# Reading a VHH interface on a DUF6894 domain protein

The target is a DUF6894 domain-containing protein from *Sphingomonas gellani*, and the binder is a nanobody (VHH). No experiment stands behind this page: structures and binding effects alike are computational predictions.

Target sequence: MRCRPMARYFLHLSNSFGFIHDEEGAEAADLSDARTLAVTTIRSLLSDEIKDGRFNLKGKIEIADDRGVQLAVVPFSDAVEVADANARMTMDQPDRPGT

Starting nanobody: QVQLQESGGGLVQAGGSLRLSCTYSGQTSRIAALGWFRQAPGKERETVATIQTRGGETQYADAVKGRFTISRDNAKDTVYLEMNSLKPEDTAVYYCASIYKYSGVLYPKNWGQGTQVTVSS

Predicted starting complex, target first:
Amino acid sequence: MRCRPMARYFLHLSNSFGFIHDEEGAEAADLSDARTLAVTTIRSLLSDEIKDGRFNLKGKIEIADDRGVQLAVVPFSDAVEVADANARMTMDQPDRPGT
Amino acid sequence: QVQLQESGGGLVQAGGSLRLSCTYSGQTSRIAALGWFRQAPGKERETVATIQTRGGETQYADAVKGRFTISRDNAKDTVYLEMNSLKPEDTAVYYCASIYKYSGVLYPKNWGQGTQVTVSS
């Protein structure tokens, strides 16, 4: 198996408070690893927010390459599974990401 | 938690200048950057400028480059936005935020109440 060089991916935050450009980027082996990083990052920030009593799934990470080309989008809702006493809140979604 | 409070907004003629101030306090050790954001009526909130707490590196939205300057006074726990050559399209509520970093991703966690900037033609 050949060792593949790492590539730099940019994970831009977009939420109800606007868009924040990632100027540093992160090294990952491929897009699949960059998606995994996006998912774990979302879980980390949501965990921190829950400690302050906030849980807001309105947001996404946009993964781009070093030329600014968008390669993937990871909504916050894709990083977690939400269950509640009335699951009806989640069943009418093709038109609303997150719950 | 971090508390932030903006001041310095107001009404100004096109071509004029304003300086916004934001004082921040509380548990500030995790703050990776301070930022100014703005929201015009009917539009999404957008990033205007950020300044990193380590190293002081700044970033600006293209629409404000060369006209706005973000700076920080560490002794006063205050971040500023110097706005020059103001245009009617700069009219918005301006928000200060503390920005945290999660695996390199920047997330504005704490927000001030906002200060209105109105630029008349």

Residues are numbered sequentially along each chain. The site poses a mixed chemical problem. Target residues L11, L13, F17, I20, L45 and I61 offer greasy surface, but acids surround it: D22, E23 and E24 in a loop, and D48, E49 and D52 on a helix. A binder has to bury the first group while giving the second suitable partners.

In the starting model, CDR3 does most of this work. Y102, V105, L106, Y107 and P108 cover nonpolar surface, while K101 and K109 face acids. R30 in CDR1 pairs with D48, and the framework residues F37, R45 and W111 lie against I20 or F17. Each variant below is built on the running best at that moment.

## 1. Y100->S

Y100 sits in CDR3 and makes only marginal contact with the target's D48. The substitution swaps a large aromatic side chain for a small polar one.

Predicted affinity is essentially unchanged, so the starting design remains the running best. S100 has no lasting contact with the target. Elsewhere, R30 loses its salt bridge with D48, while the binder's E44 gains a hydrogen bond to S16. The likely reason for the flat result is that Y100 had little contact to lose.

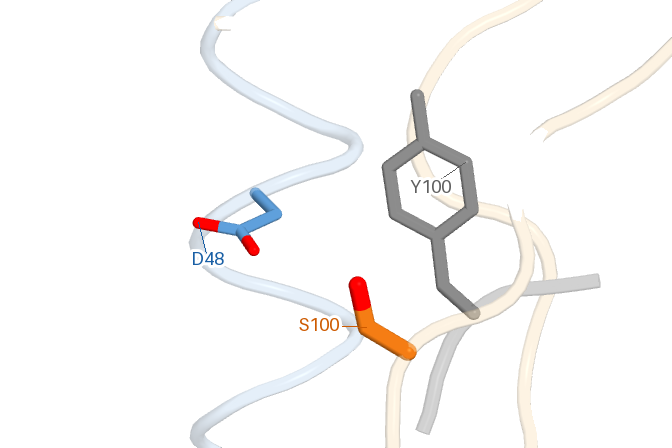
Y100->S, with the old side chain in gray, the new one in orange and the target's D48 in blue. Here and below, any dashes link polar atoms that lie close in one sampled model; the text follows the consensus of the predictions, so the two can differ.

## 2. K101->H, L106->F, P108->V

These three CDR3 residues face the target's acidic loop and its neighbor I20. K101 forms a salt bridge with E24, while L106 and P108 both rest against I20. The variant replaces a full positive charge with histidine and reshapes two nonpolar side chains.

It scores far below the starting design and is dropped. The modelled complex is too uncertain for its new contacts to be read. Weakening the charge opposite E24 may contribute, but the three substitutions cannot be separated.

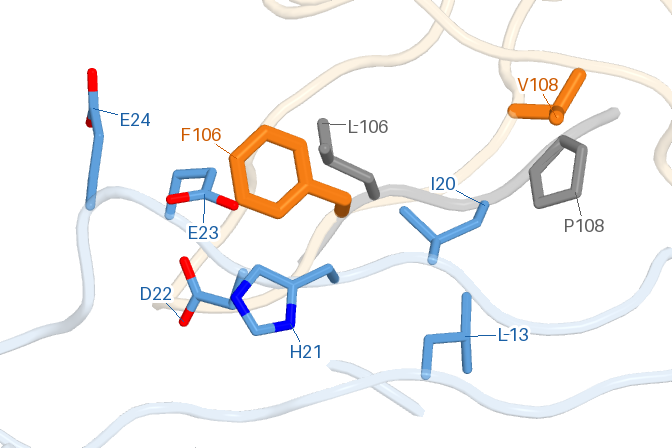
L106->F and P108->V, with target residues L13, I20, H21, D22, E23 and E24.

## 3. S103->Y

S103, in the middle of CDR3, touches only T41 on a target helix. Tyrosine brings a much larger, aromatic side chain to the same place.

The modelled interface improves, and Y103 is carried forward in the new running best. The new side chain keeps T41 and adds L37, T40 and S44. Its greater size probably lets it cover helix surface that serine could not reach.

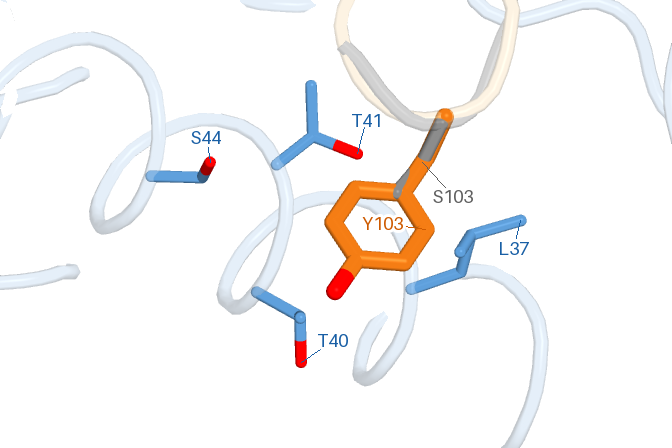
S103->Y, with target residues L37, T40, T41 and S44.

## 4. Y102->H, Y107->R

Both tyrosines lie on the target's helix. Y102 covers S44, L45 and D48 and hydrogen-bonds to D48; Y107 covers L13, L45 and E49 and hydrogen-bonds to E49. One becomes histidine, the other arginine.

The pair is expected to reduce affinity severely, and the running best stands. No reliable placement emerges for either new side chain. A plausible cause is the loss of aromatic surface over L45, since the added arginine charge near E49 does not rescue the model.

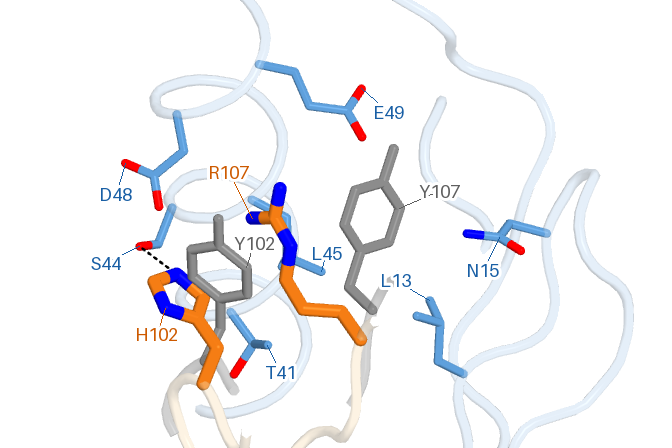
Y102->H and Y107->R, with target residues L13, N15, T41, S44, L45, D48 and E49.

## 5. Q52->R

Q52 belongs to CDR2 and has no lasting contact with the target, although the acidic loop is nearby. Arginine adds length and a positive charge.

The variant scores level with the running best, which is kept. R52 does form a salt bridge with E24, yet V105 gives up its contact with L13. That loss may offset the new charge pair.

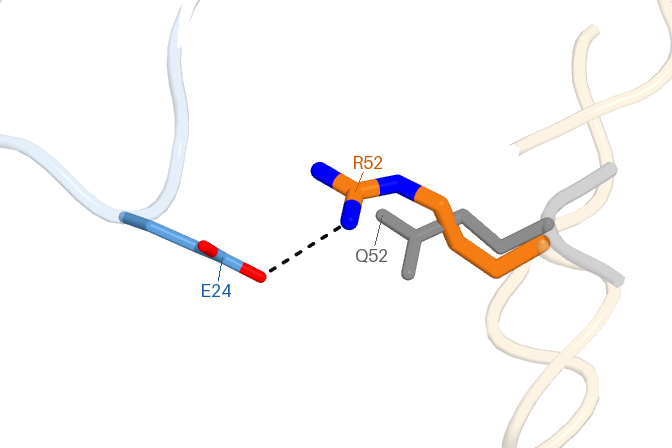
Q52->R, with the target's E24.

## 6. Y102->K

Here Y102 changes alone. It still covers S44, L45 and D48 and hydrogen-bonds to D48, and lysine offers that acid a positive charge in place of an aromatic ring.

Predicted affinity is much lower, and Y102 stays. K102 forms the salt bridge with D48 and reaches S44, but no longer covers L45. R30 loses its own pairing with D48, and Y107 loses E49. The probable lesson is that charge alone does not replace the tyrosine's aromatic bulk.

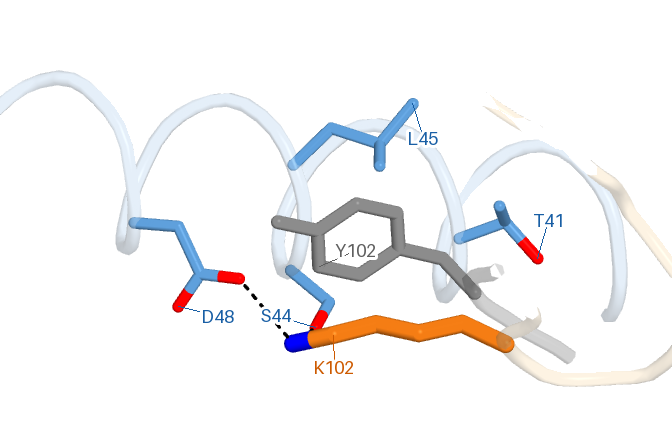
Y102->K, with target residues T41, S44, L45 and D48.

## 7. Y102->V, L106->I, Y107->M

This variant keeps three CDR3 positions nonpolar but removes two aromatic rings. Y102 and Y107 hold L45 and hydrogen-bond to D48 and E49 respectively; L106 rests on I20.

The modelled interface deteriorates sharply, and nothing is carried forward. The new contacts cannot be assigned with any assurance. Valine and methionine can supply greasy surface but not the tyrosines' side-chain hydrogen bonds, which may explain part of the drop.

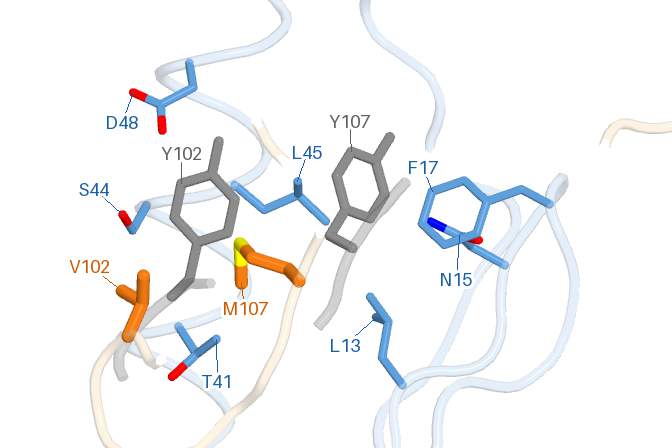
Y102->V and Y107->M, with target residues L13, N15, F17, T41, S44, L45 and D48.

## 8. R30->Y, G104->K, Y107->I

R30 pairs with D48, G104 makes slight contact with D22, and Y107 covers L13, L45 and E49 with a hydrogen bond to E49. The variant moves a positive charge out of CDR1, puts one into CDR3, and trades an aromatic ring for an aliphatic side chain.

It falls far below the running best, which is unchanged. The pose is again too doubtful to yield contacts. Losing the tyrosine's polar group near E49 could matter, though no single substitution can be blamed.

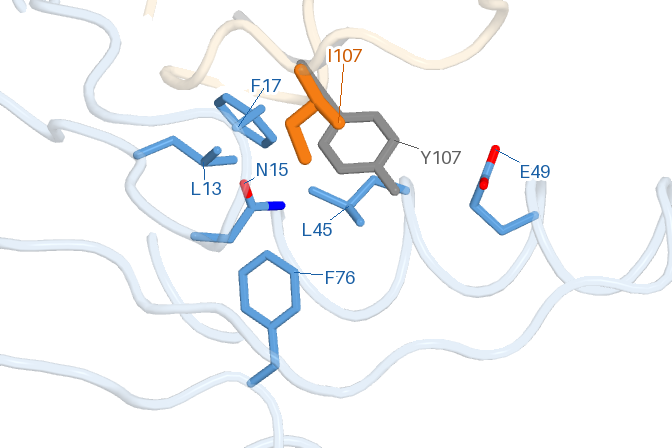
Y107->I, the variant laid onto the earlier design's pose, with target residues L13, N15, F17, L45, E49 and F76.

## 9. Y103->W, L106->F, P108->T

Y103 now covers L37, T40, T41 and S44, L106 rests on I20, and P108 touches F17 and I20. Two side chains become bulkier aromatics, and the proline becomes polar threonine.

Affinity is expected to be much reduced, and all three substitutions are discarded. With no dependable pose, the contacts give no explanation. Extra bulk may be hard to fit here, but that remains a guess about the combination.

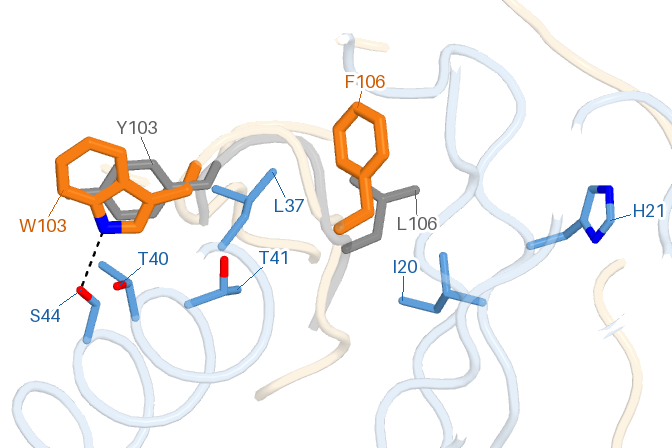
Y103->W and L106->F, with target residues I20, H21, L37, T40, T41 and S44.

## 10. V105->G, K109->A

V105 fills a greasy patch of L11, L13, T41 and I61. K109 forms salt bridges with E49 and D52, although the target's R54, a like charge, is close. Both side chains are cut back.

Surprisingly, the variant scores about even with the running best, which is retained. Neither G105 nor A109 has a lasting contact, and the binder shifts its pose. Y107 now hydrogen-bonds to the backbone of L11 but loses E49, while L106 leaves I20. New contacts may compensate for lost ones, but the contacts do not fully explain the tie.

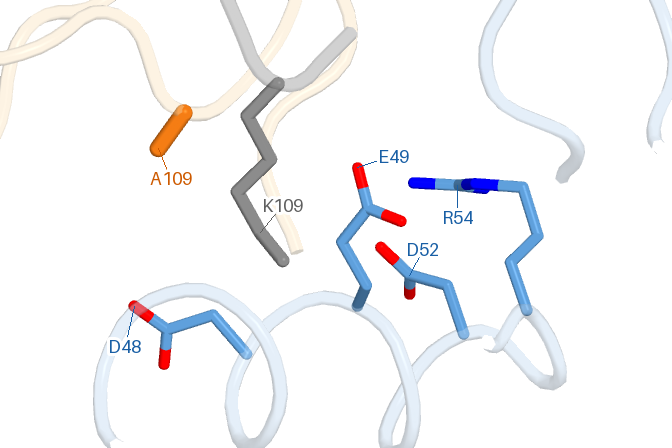
K109->A, with target residues D48, E49, D52 and R54.

## 11. E57->S, G104->T

E57, in CDR2, has no lasting contact with the target. G104, in CDR3, only grazes D22. Serine removes a negative charge, and threonine adds a small polar side chain.

Predicted affinity is far higher, and both substitutions enter the new running best. S57 hydrogen-bonds to E23; T104 hydrogen-bonds to D22 and lies against E24. Q59 also gains H21, and Y103 gains A26. Small neutral polar groups probably suit this acidic loop better than another acid or a bare glycine, but the gain belongs to the pair.

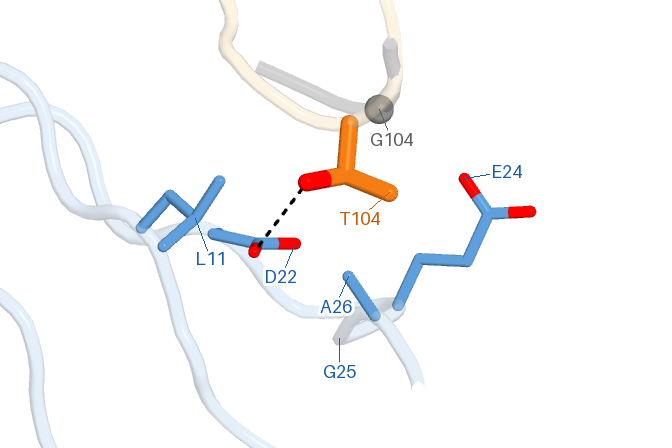
G104->T, with target residues L11, D22, E24, G25 and A26.

## 12. Y103->H

In the current model, Y103 covers A26 and L37. Histidine is also aromatic, but smaller and more polar.

The variant scores below the running best, so Y103 is kept. H103 holds L37 but loses A26, and contacts by F37, Q59 and P108 disappear elsewhere. The likely reason is that a more polar side chain suits this nonpolar spot less well.

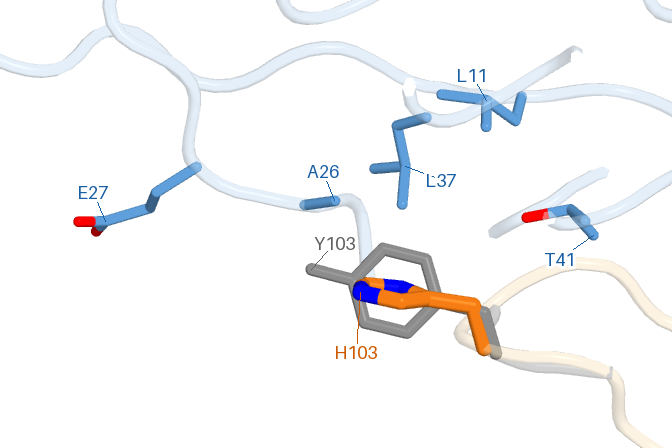
Y103->H, with target residues L11, A26, E27, L37 and T41.

## 13. R30->N, P108->L

R30 forms a salt bridge with D48, and P108 covers F17 and I20. Asparagine gives up the charge; leucine offers a more flexible nonpolar side chain.

No meaningful change in affinity is predicted, and neither substitution is adopted. N30 has no lasting contact. L108 covers F17, G18 and I20, and its backbone hydrogen-bonds to N15, but S57 loses E23 and F37 loses I20. Retained nonpolar contact at position 108 may help balance the lost charge pair.

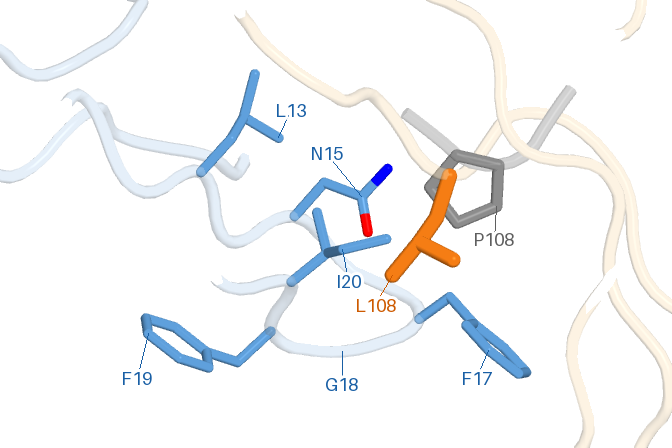
P108->L, with target residues L13, N15, F17, G18, F19 and I20.

## 14. Q52->R, I99->L, K109->R

Q52 now hydrogen-bonds to E23, I99 has no lasting contact, and K109 pairs with D48, E49 and D52 near the like-charged R54. Two positions receive arginine; the third exchanges one aliphatic side chain for another.

The modelled interface improves, and all three substitutions are carried forward. R52 forms a salt bridge with E24. R109 keeps E49 and D52 in salt bridges, lies against D48, and makes a backbone hydrogen bond to R54. L99 scarcely meets I20. Positive charge facing acids is the likely theme, although the contributions remain unseparated.

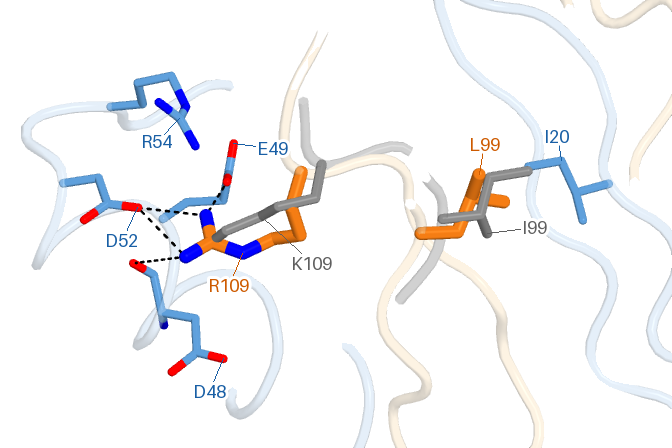
I99->L and K109->R, with target residues I20, D48, E49, D52 and R54.

## 15. Y103->L

Y103 covers L11, A26 and L37. Leucine is smaller and has no ring, but it is fully nonpolar.

The variant scores on a par with the running best, which is left as it is. L103 retains L37 and loses L11 and A26, while T104 gains G25. Leucine's nonpolar character probably makes up for some of the lost surface.

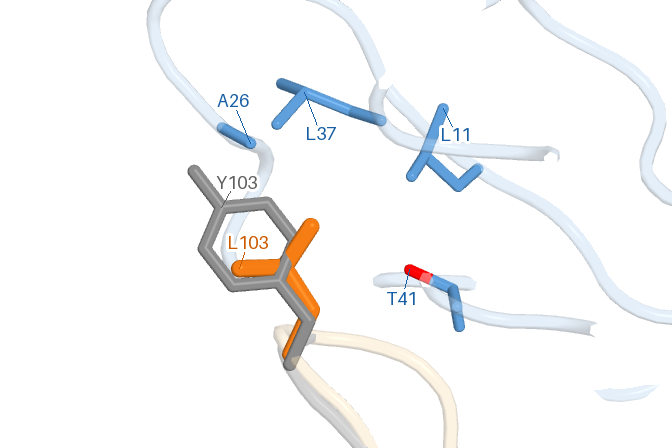
Y103->L, with target residues L11, A26, L37 and T41.

## 16. Y102->K, Y107->D

Y102 covers S44, L45 and D48 with a hydrogen bond to D48. Y107 now spans L13, F17, L45, E49 and F76. Lysine brings a positive charge to the first position, and aspartate a negative one to the second.

Predicted affinity drops far below that of the running best, and both tyrosines stay. K102 pairs with D48 and touches L45, but D107 keeps only L45 and sits near the like-charged D48. Replacing a broad aromatic contact with an acid is a likely part of the loss.

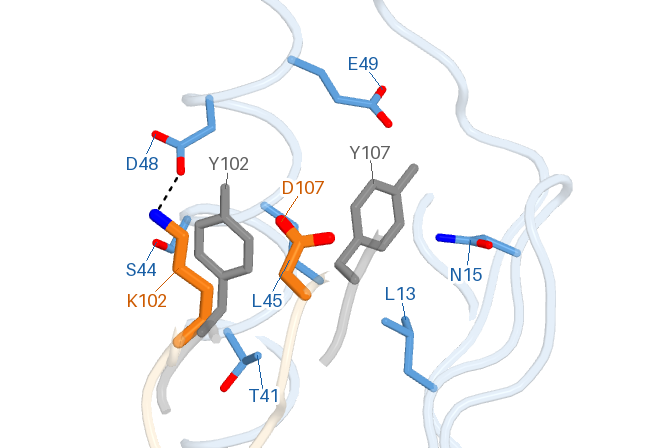
Y102->K and Y107->D, with target residues L13, N15, T41, S44, L45, D48 and E49.

## 17. Q59->T, K101->F, Y107->W

Q59 hydrogen-bonds to the backbone of H21 and also covers E23. K101 forms its salt bridge with E24, and Y107 spans L13, F17, L45, E49 and F76. The variant shortens a polar side chain, replaces a charge with an aromatic, and enlarges another aromatic.

The modelled interface is much worse, and the running best survives intact. W107 still covers L13, F17, L45 and F76 and gains N15, but loses E49. F101 has no lasting contact, and T59 only grazes E23. Lost polar and charged partners are the likeliest reason, with the shares unknown.

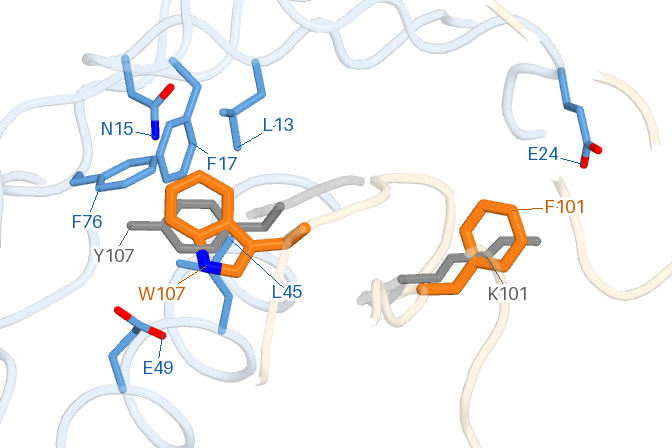
K101->F and Y107->W, with target residues L13, N15, F17, E24, L45, E49 and F76.

## The overall best

The design from variant 14 is the overall best. It carries Q52->R, E57->S, I99->L, S103->Y, G104->T and K109->R, and its predicted affinity is far higher than that of the starting nanobody.

Final nanobody: QVQLQESGGGLVQAGGSLRLSCTYSGQTSRIAALGWFRQAPGKERETVATIRTRGGSTQYADAVKGRFTISRDNAKDTVYLEMNSLKPEDTAVYYCASLYKYYTVLYPRNWGQGTQVTVSS

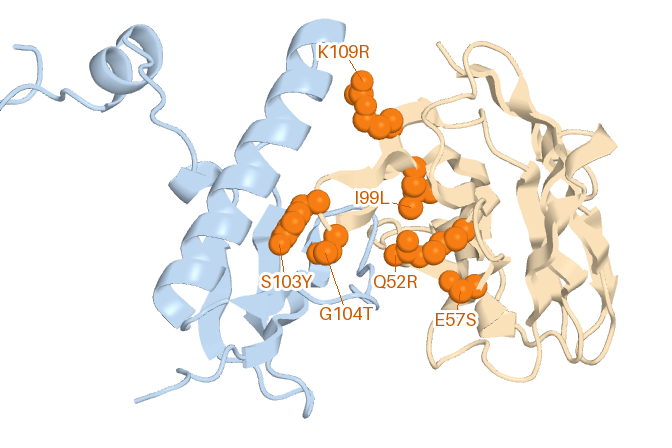
The whole final complex, with the target in pale blue, the binder in pale orange, and the side chains that differ from the start as orange spheres.

## What this target wants from a binder

The predictions favor an aromatic side chain with a polar group at 102, over S44, L45 and D48. Lysine there is costly even as a single substitution. Y107 also looks important, since every variant that replaces it does far worse, but it never changes alone. Even tryptophan, which keeps most of the greasy contact, appears only in a losing combination.

Position 103 favors nonpolar reach toward L37: tyrosine beats serine and histidine, while leucine about matches it. L106 and P108 supply further nonpolar contact, and leucine at 108 seems tolerable.

Around the acidic loop, the best design uses K101 and R52 against E24, with small neutral polar side chains at 57 and 104. R52 alone brings no gain on an earlier background, so a new salt bridge is no guarantee. Arginine at 109 suits the helix acids, yet the tie after K109->A, made together with V105->G, leaves the need for charge there uncertain.

The predictions advise against trading the CDR3 tyrosines for charge, or placing an acid near D48 and E49. They also favor keeping K101, with the caution that it was only ever changed in combination.